The target was the bacterial ribonuclease VapC.

Target sequence: MITAVDSSVLLDVFLPDPDHGPASAAALRRCLAEGSLIACDVVWAEVAPRFPSEDLVRRAMGELGVAFVAQDEETALLAGSAWRAYRRAGGRRERLVPGFLVGAHARLRADRLLTRDRGFYRRWFRGLRLVEPTP

Starting nanobody, numbered sequentially along the chain: QVKLQQSGGGLVQPGGSLRLSCAASESITRYFMVGWYRQAPGNQRELVATILPKGIKLYADSVKGRFTISRDNAKNTVYLQMNNLEPGDTAVYYCNLFYSNRGLETKDYWGQGTQVTVSS

Folding the sequences together gives this model.
Amino acid sequence: MITAVDSSVLLDVFLPDPDHGPASAAALRRCLAEGSLIACDVVWAEVAPRFPSEDLVRRAMGELGVAFVAQDEETALLAGSAWRAYRRAGGRRERLVPGFLVGAHARLRADRLLTRDRGFYRRWFRGLRLVEPTP
Amino acid sequence: QVKLQQSGGGLVQPGGSLRLSCAASESITRYFMVGWYRQAPGNQRELVATILPKGIKLYADSVKGRFTISRDNAKNTVYLQMNNLEPGDTAVYYCNLFYSNRGLETKDYWGQGTQVTVSS
């Protein structure tokens, strides 16, 4: 089983905040034990600036078992489709929100998405299985 | 500004062990990474080991299995246990606290350095 992971869960593990970290760490370990973990370009780009070097972000992601899996044409076009639906439903954002790329990538390249932000993905990516860290 | 006081180090024979300590003047739990770097003459400063807030430990490949990083949050201290030392481990070892606020504000704090010499 392939689990995509978003920045919310990864940052819970990396940040010096004790409140969400244990649940997110346990969820990552469980999802990895059930198969593999992946994260797309956007997620890597959101996490990387917290680290002092590229080598250290690679080592940290490697320690968690998170593989880099790039966007492609199909994921980009699906993200665009979801973005169109958002705008037609009255969405006020002027530029594509990165969550559409994350959701589309998970929908096409993974079996499920591990996230704390289920409301957004449930609304815009019907058929995407969601997993949330549990207390 | 946080102050770092290193201790330990010295001269040791190959195969020997040393333990380095770095005591901070404030809580180390507010830092994104706490750890150790080293610099041999003529080389750039390189990572040895570091700890993220949730206990993820990262090591340089050259020290994996021989060195162990740990911390005591109650004492605001980070440790490096160095076992099976080799001449290639000879360097000045620096304690580092790395602050990162969402990646937009970053700052390094360095200890004074501790010489480790492994003589053949």

All structures and binding outcomes here were predicted by computation, not measured in an experiment.

## Mutant 1

The binder first received R30->S and R102->Y. R30 had no stable target contact, and R102 only grazed target R50. Taken together, the substitutions appeared to favor predicted binding, and this mutant became the template, the design on which further changes were made.

Y102 packed against target P49 and R50 and hydrogen-bonded to the backbone of target E46, while S30 brushed target P16. An aromatic ring may have suited the target arginine better than another positive charge did.

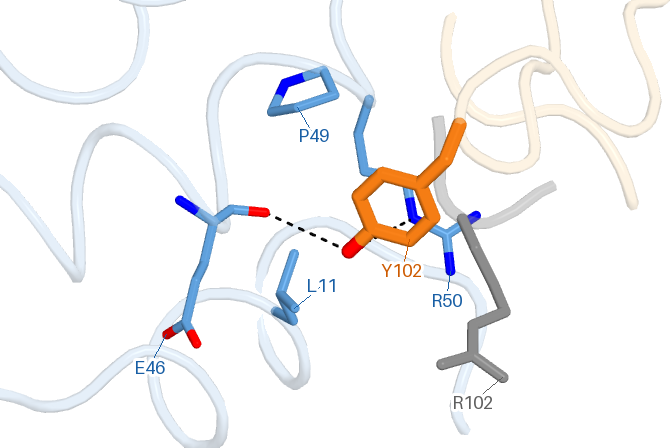
R102->Y near target L11, E46, P49 and R50, with the old binder laid onto the new pose (old side chain gray, new orange, target residues blue). Throughout, dashed lines are the polar contacts of just the one model drawn; only those that persist from model to model count as bonds in the text.

## Mutant 2

F98->Y and G103->S both altered CDR3. F98 lay against target F51 and P52, whereas G103 made no lasting contact. Compared with the template, the pair produced much tighter predicted binding and was carried forward.

Y98 kept the same partners and S103 lightly touched target R50, which also gained contacts with binder S100 and N101. Other contacts were lost, however, and these exchanges did not readily explain so large a gain.

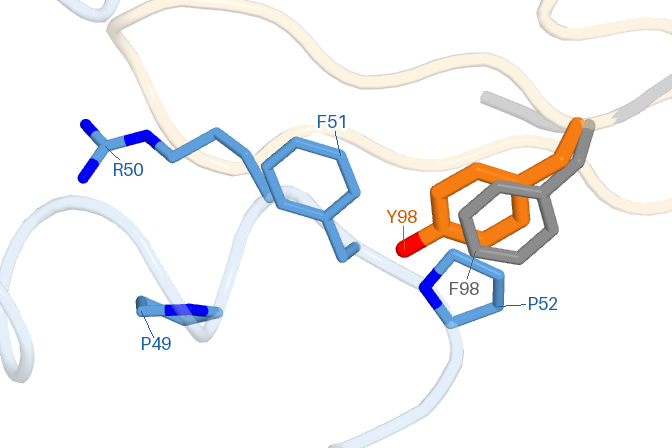
F98->Y beside target P49, R50, F51 and P52.

## Mutant 3

F32->M and E105->D changed residues that had no consistent target contact in this template. Modeling suggested that the binder lost a great deal of affinity, and the template was retained.

Neither new residue engaged the target. Binder L52 lost its packing against target F14 and F51, although binder K54 and Y98 gained contacts. An indirect disturbance of the interface was possible, but could not be assigned to either substitution.

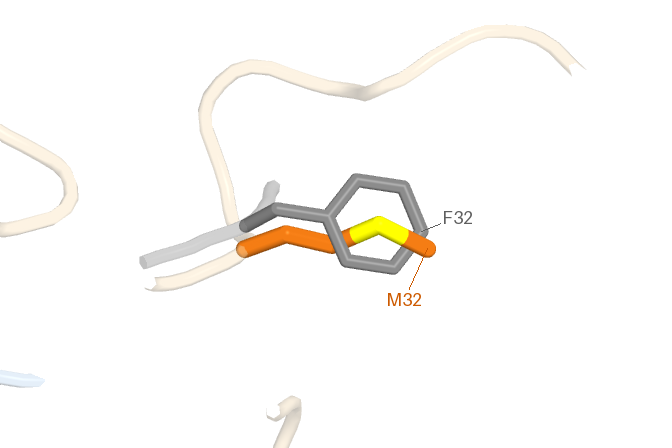
F32->M, with no target residue close enough to be drawn.

## Mutant 4

S30->R restored the original arginine, this time alongside F32->M. S30 had skimmed target P16, and F32 lacked a regular partner. As a pair, the substitutions appeared to favor binding in the model, and the mutant became the template.

R30 still only skimmed target P16, but M32 settled among target F14, L15, R50 and F51, and binder M33 shifted onto target P52 and L56. Flexible methionine plausibly fitted this largely nonpolar patch. Because mutant 3 also carried it, any benefit evidently depended on the accompanying residues.

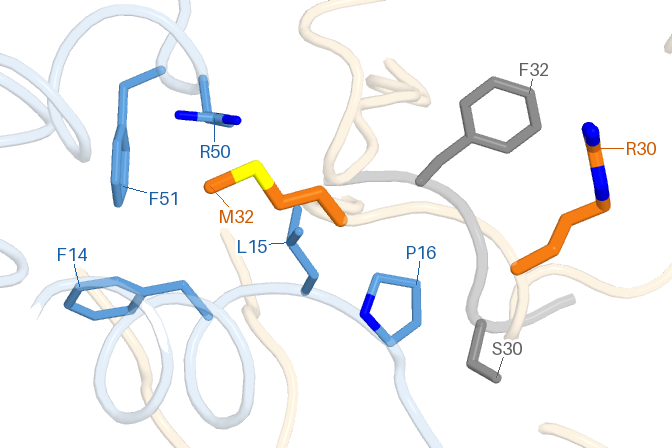
F32->M and S30->R with target F14, L15, P16, R50 and F51.

## Mutant 5

L52->K and Y59->K placed lysines in CDR2. L52 had rested on target F51, and the backbone of Y59 had hydrogen-bonded to target R59. Relative to the template, predicted binding was much looser, and neither change was kept.

The mutant could not be placed reliably on the target, so its contacts were unknown. Burying a charge at position 52, or adding a positive charge near target R59, might have been costly.

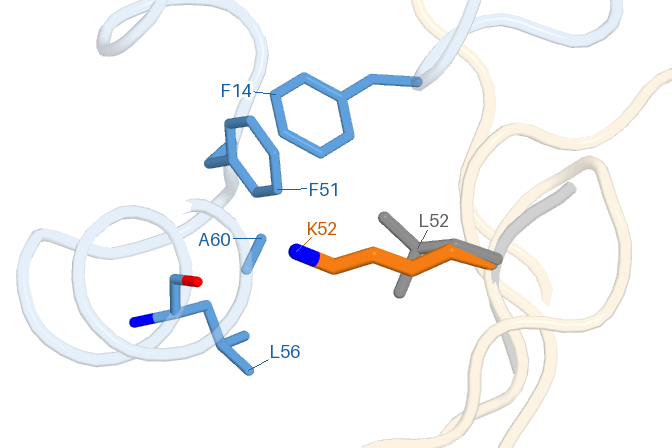
L52->K, laid onto the earlier design's pose, near target F14, F51, L56 and A60.

## Mutant 6

M32->F was combined with N101->A. M32 contacted target F14, L15, R50 and F51, while the N101 backbone hydrogen-bonded to target R50. Modeling indicated that the binder lost affinity, so the template stood.

F32 reached the same residues as methionine, but A101 lost the hydrogen bond and only brushed target L15 and R50. Since alanine has the same backbone groups, the loop may have shifted. A poorer fit of the ring was also possible.

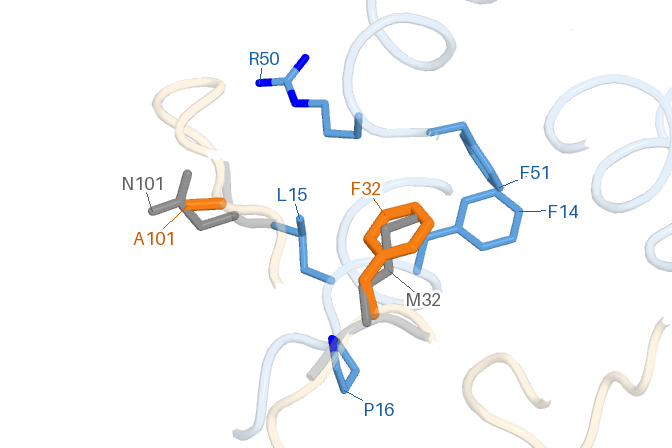
M32->F and N101->A near target F14, L15, P16, R50 and F51.

## Mutant 7

Y98->S and S103->G reduced the size of two CDR3 residues. Y98 packed against target R50, F51 and P52 and hydrogen-bonded to the R50 backbone; S103 grazed that arginine. Together, the substitutions appeared strongly to disfavor predicted binding and were discarded.

Neither replacement held a target contact, and binder S100 and N101 lost their hydrogen bonds to target R50, though binder Y99 gained one. Lost packing at 98, added flexibility at 103, or both may have loosened the loop.

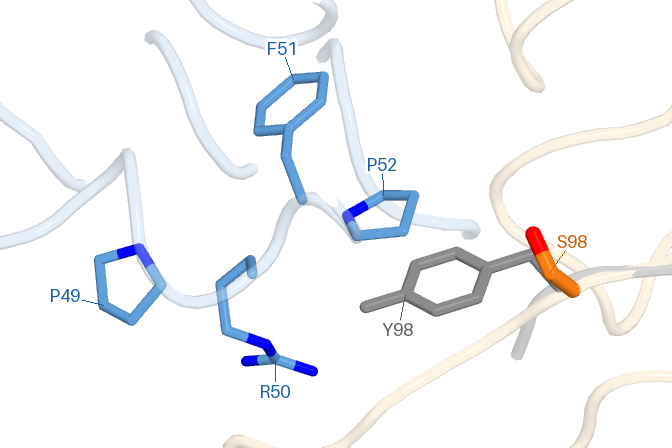
Y98->S beside target P49, R50, F51 and P52.

## Mutant 8

Next came L52->W and Y102->V. L52 touched target F51. In this template, Y102 lay against target L11, L15 and D17, hydrogen-bonded to D12 and D17, and bonded through its backbone to target R50. The pair produced far looser computed binding than the template and was dropped.

V102 preserved only the backbone bond. W52 reached target F14, F51 and A60, but neighboring binder P53 and K54 lost packing. Removal of the tyrosine's contacts and crowding by tryptophan were both plausible causes.

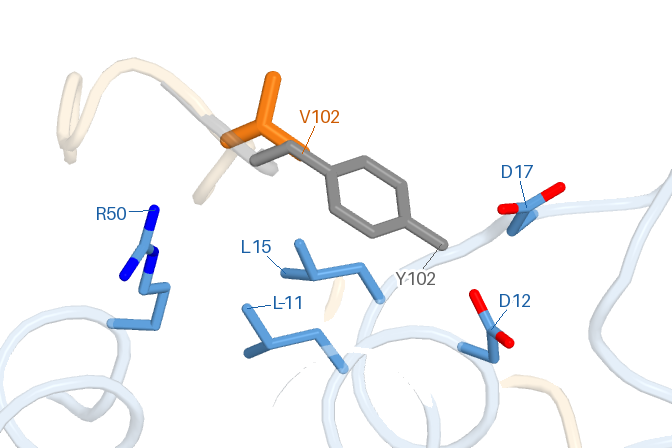
Y102->V with target L11, D12, L15, D17 and R50.

## Mutant 9

K54->H accompanied S100->L. K54 ran along target G21, P22 and A25, while S100 packed against target R50 and hydrogen-bonded to its backbone. Modeling suggested a loss of affinity, and the template was unchanged.

H54 kept the lysine's partners and added target V13. L100 contacted target L15 and R50 but lacked serine's hydrogen bond, and binder M32 lost contact with those same residues. The larger leucine may therefore have displaced useful packing.

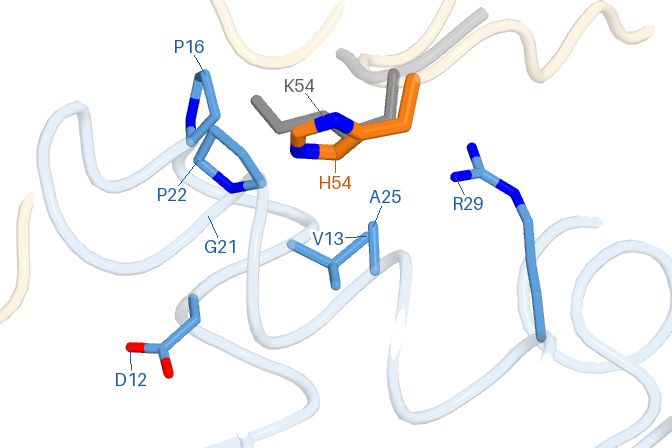
K54->H near target V13, G21, P22 and A25.

## Mutant 10

K54->W and I56->F introduced aromatic rings into CDR2. K54 had contacted target G21, P22 and A25, and I56 had contacted target F14, E63 and L64. Taken jointly, the changes appeared binding-neutral in the prediction and were not adopted.

W54 added packing against target V13 and P16 and hydrogen bonds with V13 and R29. F56 exchanged target F14 for R29. Binder M32, L52 and P53 each lost packing, which perhaps offset these additions.

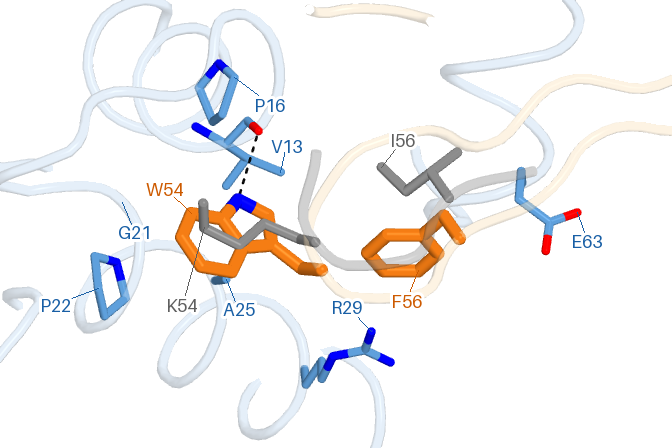
K54->W and I56->F with target V13, P16, G21, P22, A25, R29 and E63.

## Mutant 11

M33->F was paired with Y98->F. M33 lay on target P52 and L56, while Y98 engaged target R50, F51 and P52. Compared with the template, the mutant gave roughly equivalent predicted binding, and the template remained.

F33 added target F51. F98 retained target F51 and P52 but lost R50, including the hydrogen bond. The tyrosine hydroxyl thus seemed dispensable, unless F33 compensated for it.

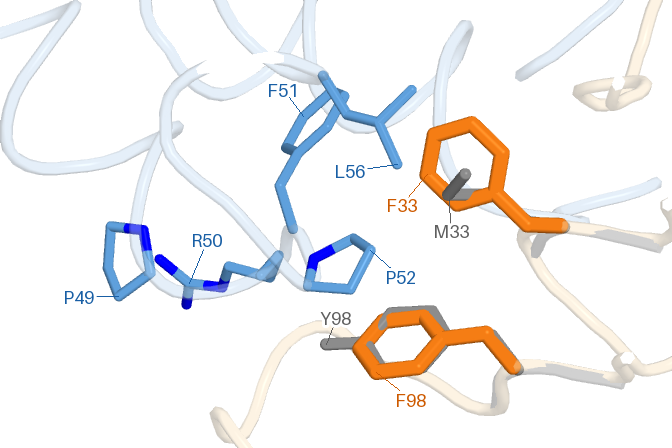
Y98->F and M33->F near target P49, R50, F51, P52 and L56.

## Mutant 12

Y98->K and S100->A replaced side chains that both packed against target R50 and hydrogen-bonded to its backbone; Y98 also touched target F51 and P52. Modeling suggested that the binder approximately retained its affinity, and the template was kept.

K98 contacted only target P52, and A100 still touched target R50. Both hydrogen bonds disappeared, but a new backbone bond between binder M32 and target L15 may have compensated. A ring at 98 was apparently not essential here.

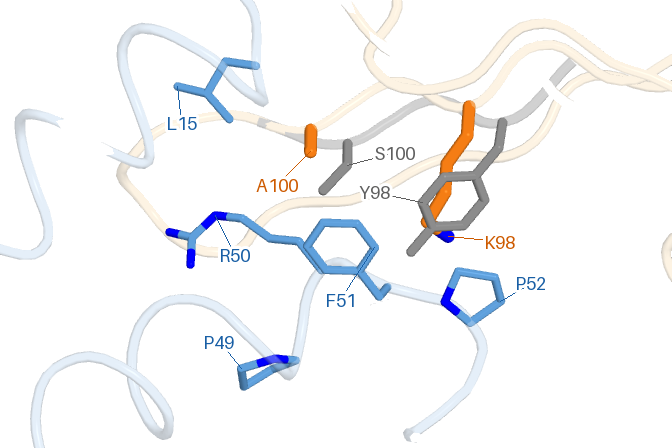
Y98->K and S100->A beside target L15, P49, R50, F51 and P52.

## Mutant 13

This mutant carried P53->A and Y98->H. P53 covered target F14, L15 and P16, and Y98 spanned target R50 to P52. In combination, the substitutions appeared neutral for predicted binding and were not carried forward.

A53 touched only target P16. H98 kept the hydrogen bond to the target R50 backbone and the packing against P52. Reaching target P52 may have mattered most, since every residue tried at 98 did so except serine.

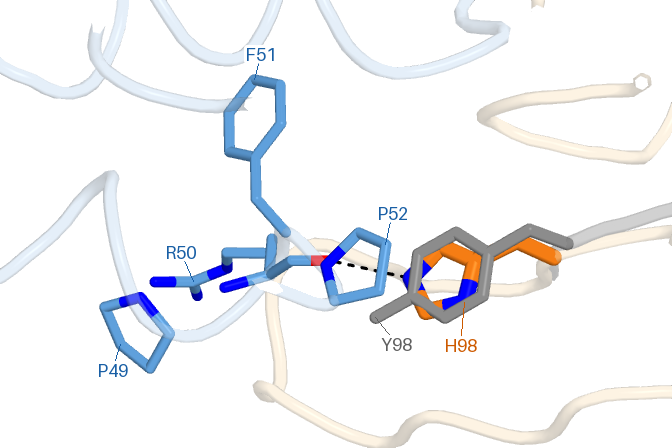
Y98->H with target P49, R50, F51 and P52.

## Mutant 14

Y31->K and S103->R added positive charge. Y31 had made a glancing contact with target P16, as had S103 with target R50. Against the template, the pair produced looser modeled binding and was set aside.

K31 packed against target P16, and R103 remained marginal to target R50, but binder M32 lost target F14, L15 and R50. Disturbed CDR1 packing or repulsion between the arginines could have accounted for the decline.

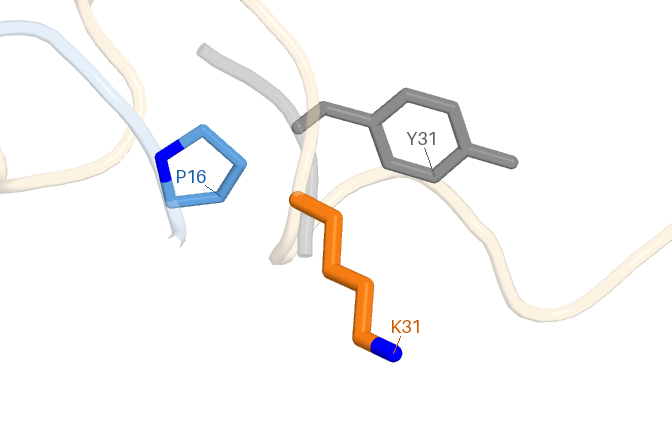
Y31->K beside target P16.

## Mutant 15

L52->Y was made with L58->I. L52 rested on target F51, and L58 on target R59, A60 and E63. Modeling suggested that, upon these substitutions, the binder lost affinity, so the template stayed.

Y52 added target F14, I58 traded target E63 for L56, and binder P53 lost target L15. Added bulk or altered branching may have spoiled the fit, although the contacts did not single out a cause.

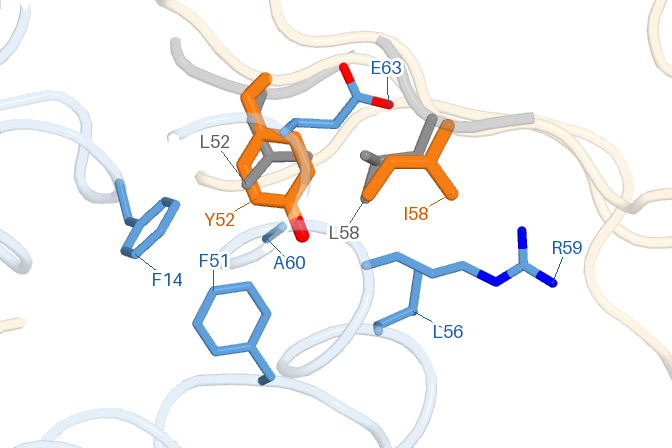
L58->I and L52->Y near target F14, F51, L56, R59, A60 and E63.

## What the predictions favored

The best design was mutant 4, whose predicted binding was far stronger than that of the starting nanobody. It carried F32->M, F98->Y, R102->Y and G103->S.

Final sequence: QVKLQQSGGGLVQPGGSLRLSCAASESITRYMMVGWYRQAPGNQRELVATILPKGIKLYADSVKGRFTISRDNAKNTVYLQMNNLEPGDTAVYYCNLYYSNYSLETKDYWGQGTQVTVSS

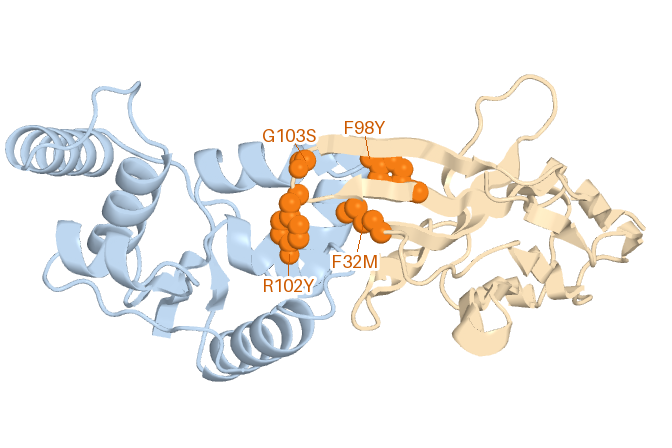
The whole final complex, with the target pale blue, the binder pale orange and side chains that differ from the start as orange spheres.

The predictions favored nonpolar coverage of target F14, L15, F51, P52 and L56, supplied by binder M32, M33, L47, L52, P53 and I56. Binder L58, the Y59 backbone and a salt bridge from D61 held target R59. In CDR3, they favored tyrosine at 102, a side chain at 98 long enough to reach target P52, a small residue at 100, and N101 and S103 in the loop around target R50. Binder positions 33, 53, 54 and 56 tolerated some variation.

The changes to avoid, according to the models, were charge or large rings at binder position 52, serine at 98, leucine at 100, valine at 102, and added positive charge at 31, 59 or 103. Each was tested alongside another substitution, so these individual preferences remained inferences.